User: Which surface of the bacterial large ribosomal subunit protein uL29 does this antibody Fv cover?

Target: MKVAEVRELGVEELERRVAETRRELFNLRFQHATGQLENTGQLREVKRNIARLLTVLNKKQRENA

Starting Fv: VH: QVQLVQSGAEVKKPGASVKVSCKASGYTFTYHRINWMRQAPGQGLEWMGWIDPSNGDTKYADKFQGRVTFTLDTSISTAYMELSRLRSDDTAVYYCARLFIVYYYLDYWGQGTLVTVSS VL: DVVMTQSPLSLPVTLGQPASISCRSSQSLVDFDGFTFLHWYLQKPGQSPQLLIYKVSDRASGVPDRFSGSGSGTDFTLKISRVEAEDVGVYYCMQSDYTTSTFGQGTKLEIK

Structure prediction before any mutation:
Amino acid sequence: MKVAEVRELGVEELERRVAETRRELFNLRFQHATGQLENTGQLREVKRNIARLLTVLNKKQRENA
Amino acid sequence: QVQLVQSGAEVKKPGASVKVSCKASGYTFTYHRINWMRQAPGQGLEWMGWIDPSNGDTKYADKFQGRVTFTLDTSISTAYMELSRLRSDDTAVYYCARLFIVYYYLDYWGQGTLVTVSS
Amino acid sequence: DVVMTQSPLSLPVTLGQPASISCRSSQSLVDFDGFTFLHWYLQKPGQSPQLLIYKVSDRASGVPDRFSGSGSGTDFTLKISRVEAEDVGVYYCMQSDYTTSTFGQGTKLEIK
């Protein structure tokens, strides 16, 4: 998901996207731990997506404060 | 105005079951987990587990696995906790609370439900 | 399983004096992506618990700045710079990750 698209989301939708991305990360960590994950770059991409979502969410919360 | 309202106090005999409700309002029910805790008289808080209203997934603390069941009625934004095969040491105040998924903290708590188990 | 250990379990304090509560975990609380989800709650007499501090050091909305949290890894501290009568209650630390949450035993703060 591109940063521009993330910036258009409201606070509640950003929170929902964080939840979805954390579930994805949990599943990838499990696959990695059991030797089933062929592309460990997926772990890195998901961690970057969480960081991106949280950066935008924190900015919106500061602007609304 | 997020609010969690729990069902009233219960008195049960050993071997019975109890079902406590937790009605949520003021937010989108499927966006956050509901956690359950209990607190025996004079004791600390004990985590029992959670249910995710978005998909029905549950996690139970090991101590309660096999005796506790979490369920939902999403049409009325309500979570339920059922504890079976009650013993006297299950006497406690039972709490529901909303888990803020971004940072995994419990931001809104129900008022608590006293369950007394006595012969 | 993570075990959370608080000290002291009982904390009598004179009004206006500082207070400090320790919370230790049996293993590092830094999660897979570098966050530390260690939170503090206050349960005032006769009330449900309320969030006080989240993510080690961030104050929840409406919490006075005399409350501060610090720590890392396995050792965490809640400080009250000047205790007031409304601070009476039981303080709990809690760790969380995607799967589980664990409370400390609680620290009862009371005015002596």
């Amino acid at each position: 998901m591109k940063v521009a698209e993330v910036r258009e989301l409201g606070v509640e939708e950003l929170e929902r996207r964080v939840a979805e991305t954390r579930r994805e990360l949990f599943n990838l960590r499990f696959q990695h731990a059991t030797g089933q994950l062929e592309n460990t770059g997926q772990l890195r991409e998901v961690k970057r997506n969480i960081a991106r979502l949280l950066t935008v969410l924190n900015k919106k919360q500061r602007e609304n404060a | 105005q997020v609010q969690l309202v729990q069902s009233g106090a219960e008195v049960k005999k050993p071997g019975a079951s109890v079902k406590v409700s937790c009605k949520a309002s003021g937010y989108t029910f499927t966006y956050h987990r509901i956690n359950w805790m209990r607190q025996a008289p004079g004791q600390g808080l004990e985590w029992m587990g959670w249910i995710d209203p978005s998909n029905g997934d549950t996690k139970y603390a090991d101590k309660f696995q096999g005796r506790v069941t979490f369920t939902l009625d999403t049409s009325i934004s309500t979570a339920y906790m059922e504890l079976s095969r009650l013993r006297s040491d299950d006497t406690a105040v039972y709490y529901c609370a909303r888990l803020f998924i971004v940072y995994y903290y419990l931001d809104y708590w129900g008022q608590g439900t006293l369950v007394t188990v006595s012969s | 399983d993570v075990v959370m250990t608080q000290s002291p379990l009982s904390l009598p304090v004179t009004l206006g004096q500082p207070a400090s509560i320790s919370c230790r975990s049996s293993q590092s609380l830094v999660d897979f992506d570098g966050f530390t989800f260690l939170h503090w709650y206050l349960q005032k007499p006769g009330q449900s618990p309320q969030l006080l501090i989240y993510k080690v050091s961030d104050r929840a909305s409406g919490v006075p700045d005399r409350f501060s949290g610090s720590g890392s890894g396995t050792d965490f501290t809640l400080k009250i710079s000047r205790v007031e009568a409304e601070d009476v209650g039981v303080y709990y630390c809690m760790q969380s990750d995607y799967t589980t949450s664990t409370f400390g035993q609680g620290t009862k703060l009371e005015i002596k």

Expert: It covers a helical face mixing charged residues (E15, R22, R23) with hydrophobic ones (L25, F26, L54). All structures and outcomes here are computed predictions, with no binding measured. Numbering runs sequentially along each chain, and residues without a chain label are the target's.

User: Round 1 is heavy-chain F100→H + Y104→Q, whose original rings rest on E15 and R22. Is this a predicted gain-of-binding variant?

Expert: No, predicted binding falls sharply. No reliable pose emerges, so contacts cannot explain the loss.

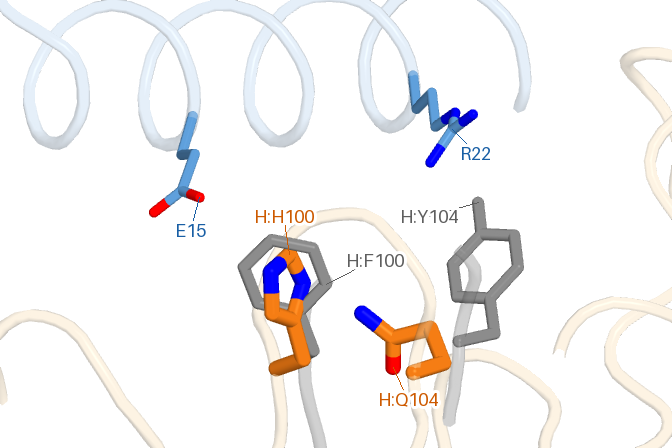
Heavy-chain F100→H + Y104→Q near E15 and R22, with old side chains gray, new ones orange and target residues blue. The close-ups each come from a single predicted structure, whose polar contacts are dashed; some don't hold up in repeat predictions, and the text doesn't count them.

User: Heavy-chain Y104 lies against R22, which light-chain F37 grazes. Is heavy-chain Y104→S + light-chain F37→H tolerated?

Expert: No, much predicted affinity is lost. The pose is uncertain, perhaps because R22 needs its aromatic surroundings.

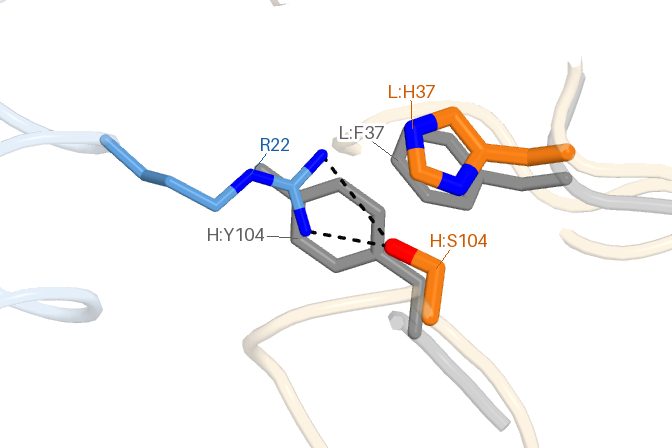
Heavy-chain Y104→S + light-chain F37→H near R22.

User: Light-chain Y98 touches R22, R23 and F26. Is the predicted effect of Y98→V positive, negative or null?

Expert: Negative for predicted affinity. Valine keeps only F26, probably being too short to reach the arginines, and heavy-chain Y103 loses its hydrogen bond to N58.

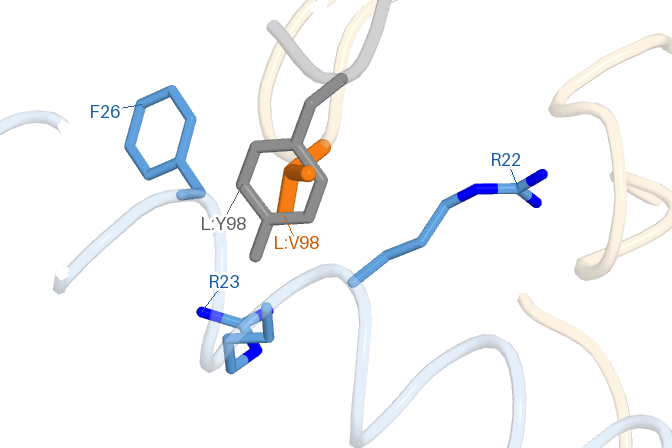
Light-chain Y98→V near R22, R23 and F26.

User: Heavy-chain F100 rests on E15. Is F100→Y expected to gain binding?

Expert: Yes, it gains predicted binding and becomes the running best. Tyrosine keeps the packing and hydrogen-bonds to E15 and Q61, so its hydroxyl seems to suit these polar neighbours. The heavy-chain T28 backbone also bonds to E12.

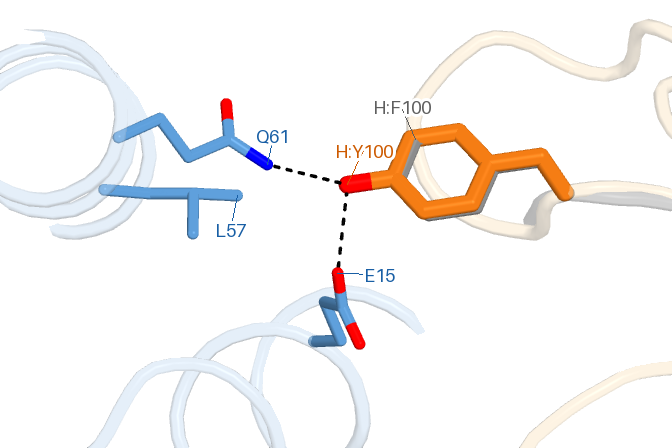
Heavy-chain F100→Y near E15, L57 and Q61.

User: Heavy-chain Y31 contacts E12 and R16, and heavy-chain I101 contacts A19. Is Y31→H + I101→Q tolerated?

Expert: Yes, with predicted affinity about unchanged, so the running best stays. Histidine packs against and hydrogen-bonds to E12, while glutamine only brushes A19 and R22. The new bond may offset lost contacts.

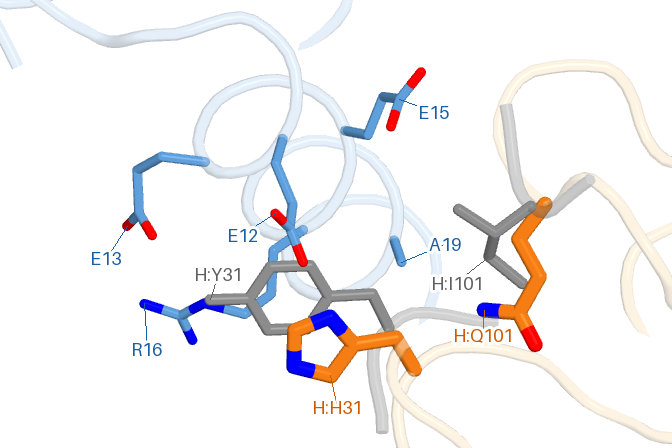
Heavy-chain Y31→H + I101→Q near E12, R16 and A19.

User: Heavy-chain Y100 bonds to E15 and Q61, and heavy-chain Y104 meets R22. Which way does Y100→K + Y104→E move predicted affinity?

Expert: The predicted effect is strongly negative, with no dependable pose. The charges look complementary to E15 and R22, but apparently cannot substitute for both rings.

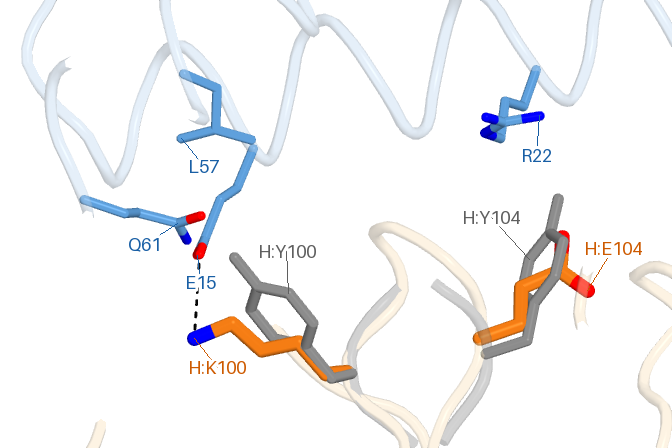
Heavy-chain Y100→K + Y104→E near E15, R22 and Q61.

User: Light-chain Y98 still spans R22, R23 and F26. Does Y98→L gain predicted binding?

Expert: No, it loses predicted binding. Like valine, leucine holds only F26, suggesting that the ring's arginine contacts matter in this pose.

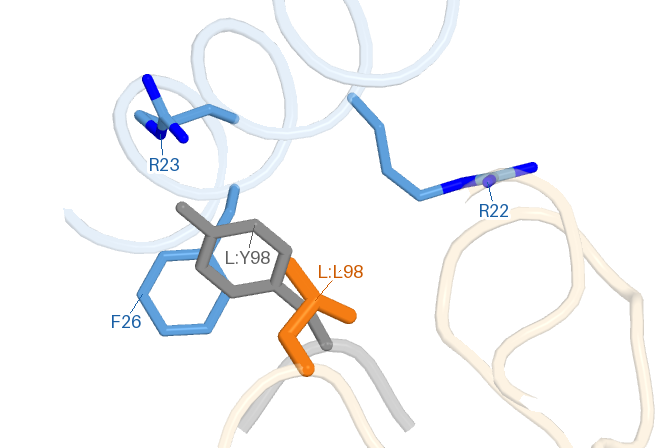
Light-chain Y98→L near R22, R23 and F26.

User: Heavy-chain Y100 engages E15 and Q61, while heavy-chain Y105 has no lasting target contact. Is Y100→D + Y105→I tolerated?

Expert: No, computed affinity drops steeply and the placement is unreliable. Aspartate might repel E15, but neither replacement is isolated.

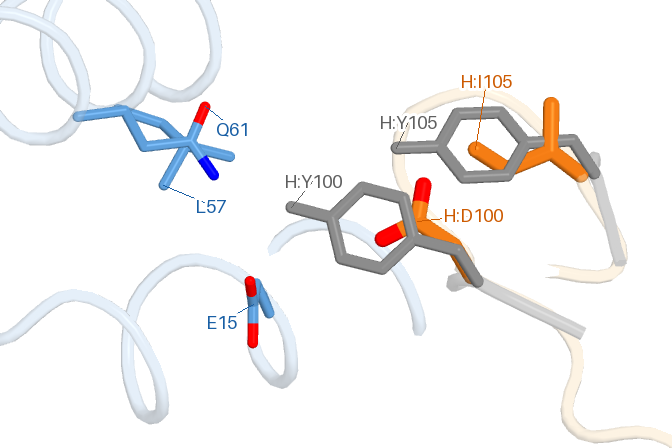
Heavy-chain Y100→D + Y105→I laid onto the earlier pose, near E15, L57 and Q61.

User: Heavy-chain V102 nestles against E15, V18 and L57, its backbone bonding to R22. What is the effect of heavy-chain Y100→V + V102→F, which also replaces the tyrosine bonded to E15 and Q61?

Expert: Strongly negative in the prediction, with no trustworthy pose. Phenylalanine may crowd a snug site, and valine lacks tyrosine's reach and hydroxyl.

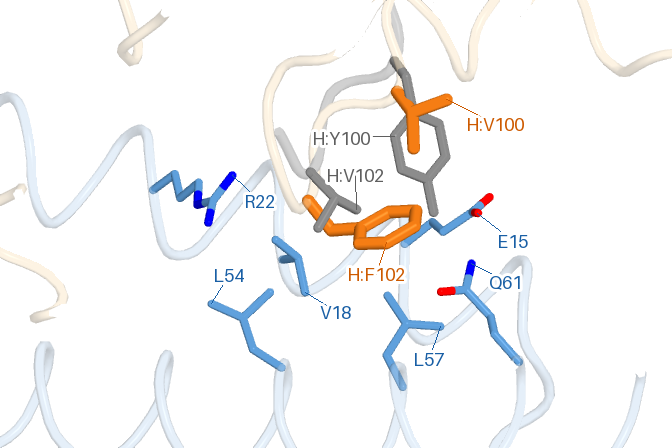
Heavy-chain Y100→V + V102→F near E15, V18, L57 and Q61.

User: Starting from those same contacts, is heavy-chain Y100→R + V102→P a predicted gain?

Expert: No, predicted binding is far weaker and the pose unresolved. Proline could distort the backbone that bonds to R22, though arginine may contribute too.

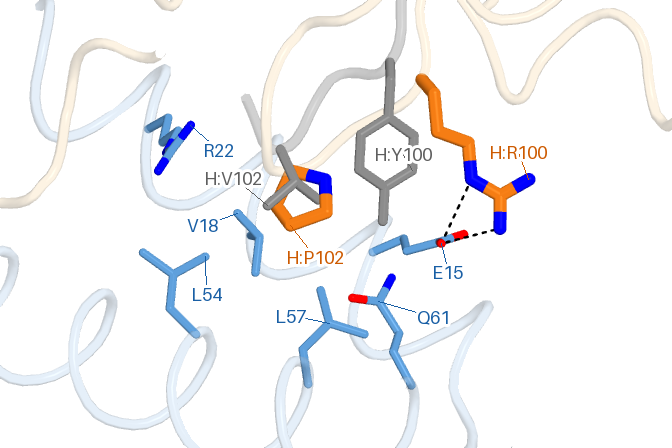
Heavy-chain Y100→R + V102→P near E15, V18, R22 and Q61.

User: Heavy-chain R33 has no stable target partner, and light-chain F37 skims R22. Is heavy-chain R33→P + light-chain F37→Y tolerated?

Expert: Yes, and predicted affinity even improves, making this the running best. Tyrosine hydrogen-bonds to R22, and proline grazes R23. The pose shifts: contacts with E12 are lost, the heavy-chain Y31 backbone bonds to R23, and heavy-chain W50 and D57 settle on F26. Both adding a hydroxyl and removing a positive charge near R23 could help.

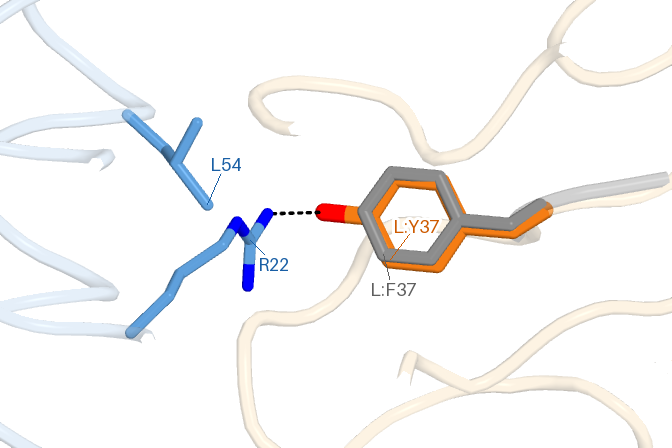
Light-chain F37→Y near R22 and L54, with the old binder laid onto the new pose.

User: Heavy-chain N55 brushes R23 and N27, and heavy-chain D57 touches F26. Is N55→D + D57→E positive, negative or null?

Expert: Strongly negative for modelled affinity. Aspartate makes no persistent contact, while glutamate keeps F26. These small changes do not explain so large a loss.

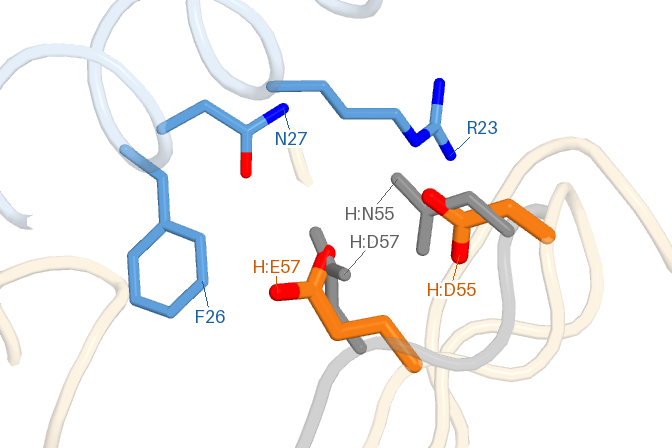
Heavy-chain N55→D + D57→E near R23, F26 and N27.

User: Heavy-chain W50 lies against F26, and light-chain D58 forms a salt bridge with R62. Does heavy-chain W50→L + light-chain D58→Q gain predicted binding?

Expert: No, it loses predicted binding. Both contacts vanish, and heavy-chain D57 also leaves F26. Leucine may be too small to stand in for tryptophan, but this round cannot separate the replacements.

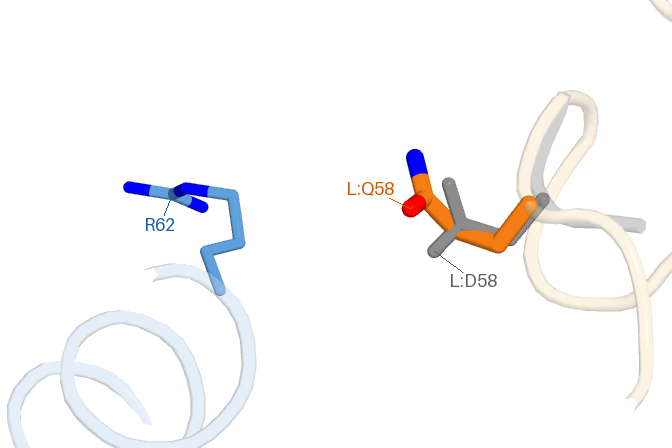
Light-chain D58→Q near R62.

User: Heavy-chain H32 grazes R23, and light-chain Y98 now contacts just F26. Is heavy-chain H32→Y + light-chain Y98→L tolerated?

Expert: Yes, predicted affinity even rises, and both join the running best. Tyrosine still grazes R23, leucine keeps F26, and heavy-chain D57 gains a hydrogen bond to N27. Leucine may be acceptable now because the shifted pose leaves no arginine packing to lose there, although neither replacement can take sole credit.

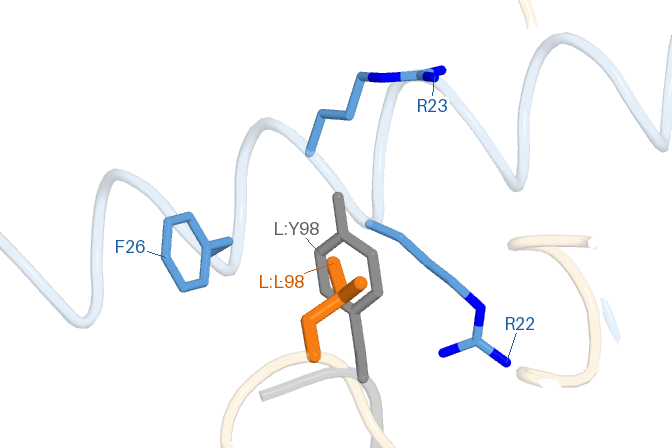
Light-chain Y98→L near R22, R23 and F26.

User: Heavy-chain I101 touches A19, R22 and R23, while light-chain F32 sits against L25, K47 and I50. What is the effect of heavy-chain I101→Y + light-chain F32→A?

Expert: Strongly negative for predicted affinity. Tyrosine preserves isoleucine's contacts, including a backbone bond to R22, whereas alanine loses its hold on the target. The missing phenylalanine is the likelier cause.

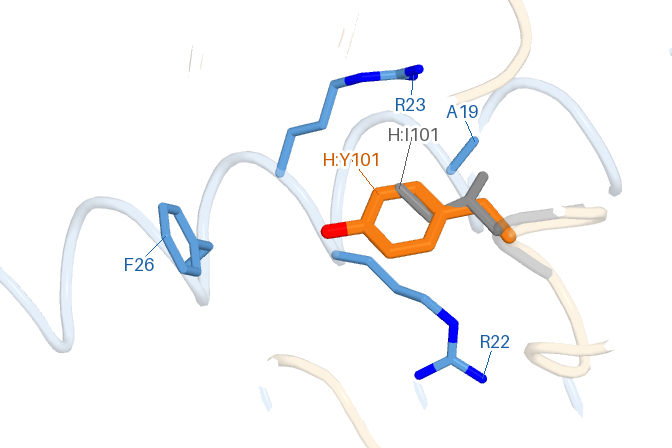
Heavy-chain I101→Y near A19, R22 and R23.

User: Heavy-chain P33 skims R23, and light-chain Y37 bonds to R22. Is heavy-chain P33→R + light-chain Y37→F a predicted gain?

Expert: No, predicted binding falls greatly. Phenylalanine touches R22 without the hydrogen bond, and arginine puts like charge beside R23. The pose shifts, breaking the heavy-chain D52 salt bridge to R23 and parting heavy-chain W50 from F26. This reversal supports the reading of round 11, again for the pair only.

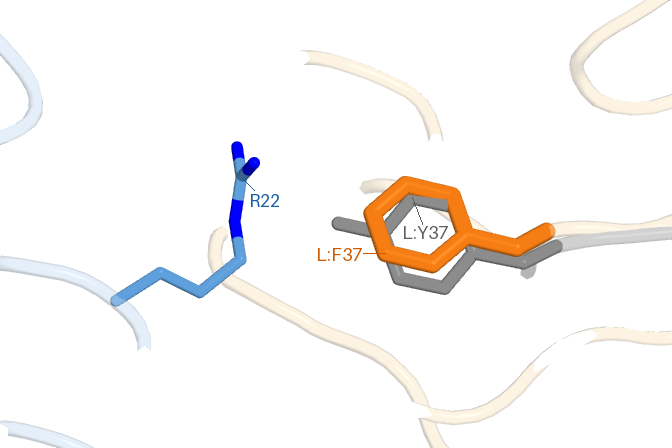
Light-chain Y37→F near R22, with the old binder laid onto the new pose.

User: Light-chain D58 pairs with R62. Is D58→N tolerated?

Expert: Yes, with predicted affinity about unchanged, and the running best stays. The salt bridge disappears, so it seems dispensable, which points to heavy-chain W50→L as the likelier problem in round 13.

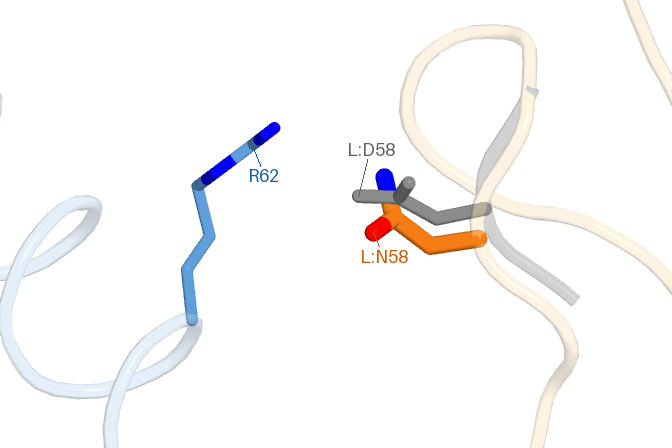
Light-chain D58→N near R62.

User: Which design is best overall?

Expert: The one carrying heavy-chain H32→Y + R33→P + F100→Y and light-chain F37→Y + Y98→L. It is predicted to bind far better than the start, with a confidently modelled interface.

Final Fv: VH: QVQLVQSGAEVKKPGASVKVSCKASGYTFTYYPINWMRQAPGQGLEWMGWIDPSNGDTKYADKFQGRVTFTLDTSISTAYMELSRLRSDDTAVYYCARLYIVYYYLDYWGQGTLVTVSS VL: DVVMTQSPLSLPVTLGQPASISCRSSQSLVDFDGFTYLHWYLQKPGQSPQLLIYKVSDRASGVPDRFSGSGSGTDFTLKISRVEAEDVGVYYCMQSDLTTSTFGQGTKLEIK

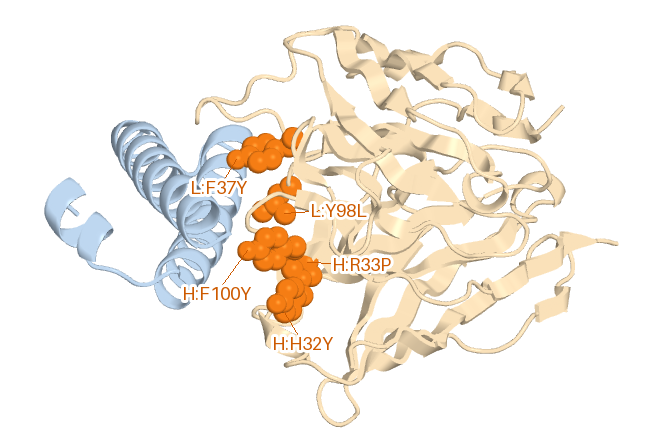
The final complex, with the target pale blue, the binder pale orange and side chains differing from the start as orange spheres.

User: What does this target want from a binder?

Expert: The predictions favor surrounding R22 with tyrosines at heavy-chain 104 and light-chain 37, a salt bridge from light-chain D33, and backbone bonds from heavy-chain I101 and V102. Beside R23, they favor acidic heavy-chain D52 and an uncharged heavy-chain 33, and beside E15, tyrosine at heavy-chain 100.

The hydrophobic patches appear to want rings: heavy-chain W50 on F26, and light-chain F32 on L25 and I50. Light-chain 98 seems to depend on the pose, needing tyrosine when it reaches the arginines but accepting leucine when it meets only F26.

The predictions disfavor trading the heavy-chain 100 and 104 rings for charged or smaller residues, placing bulk or proline at heavy-chain 102, and heavy-chain N55→D + D57→E. These warnings all come from paired replacements, so each position's share remains uncertain.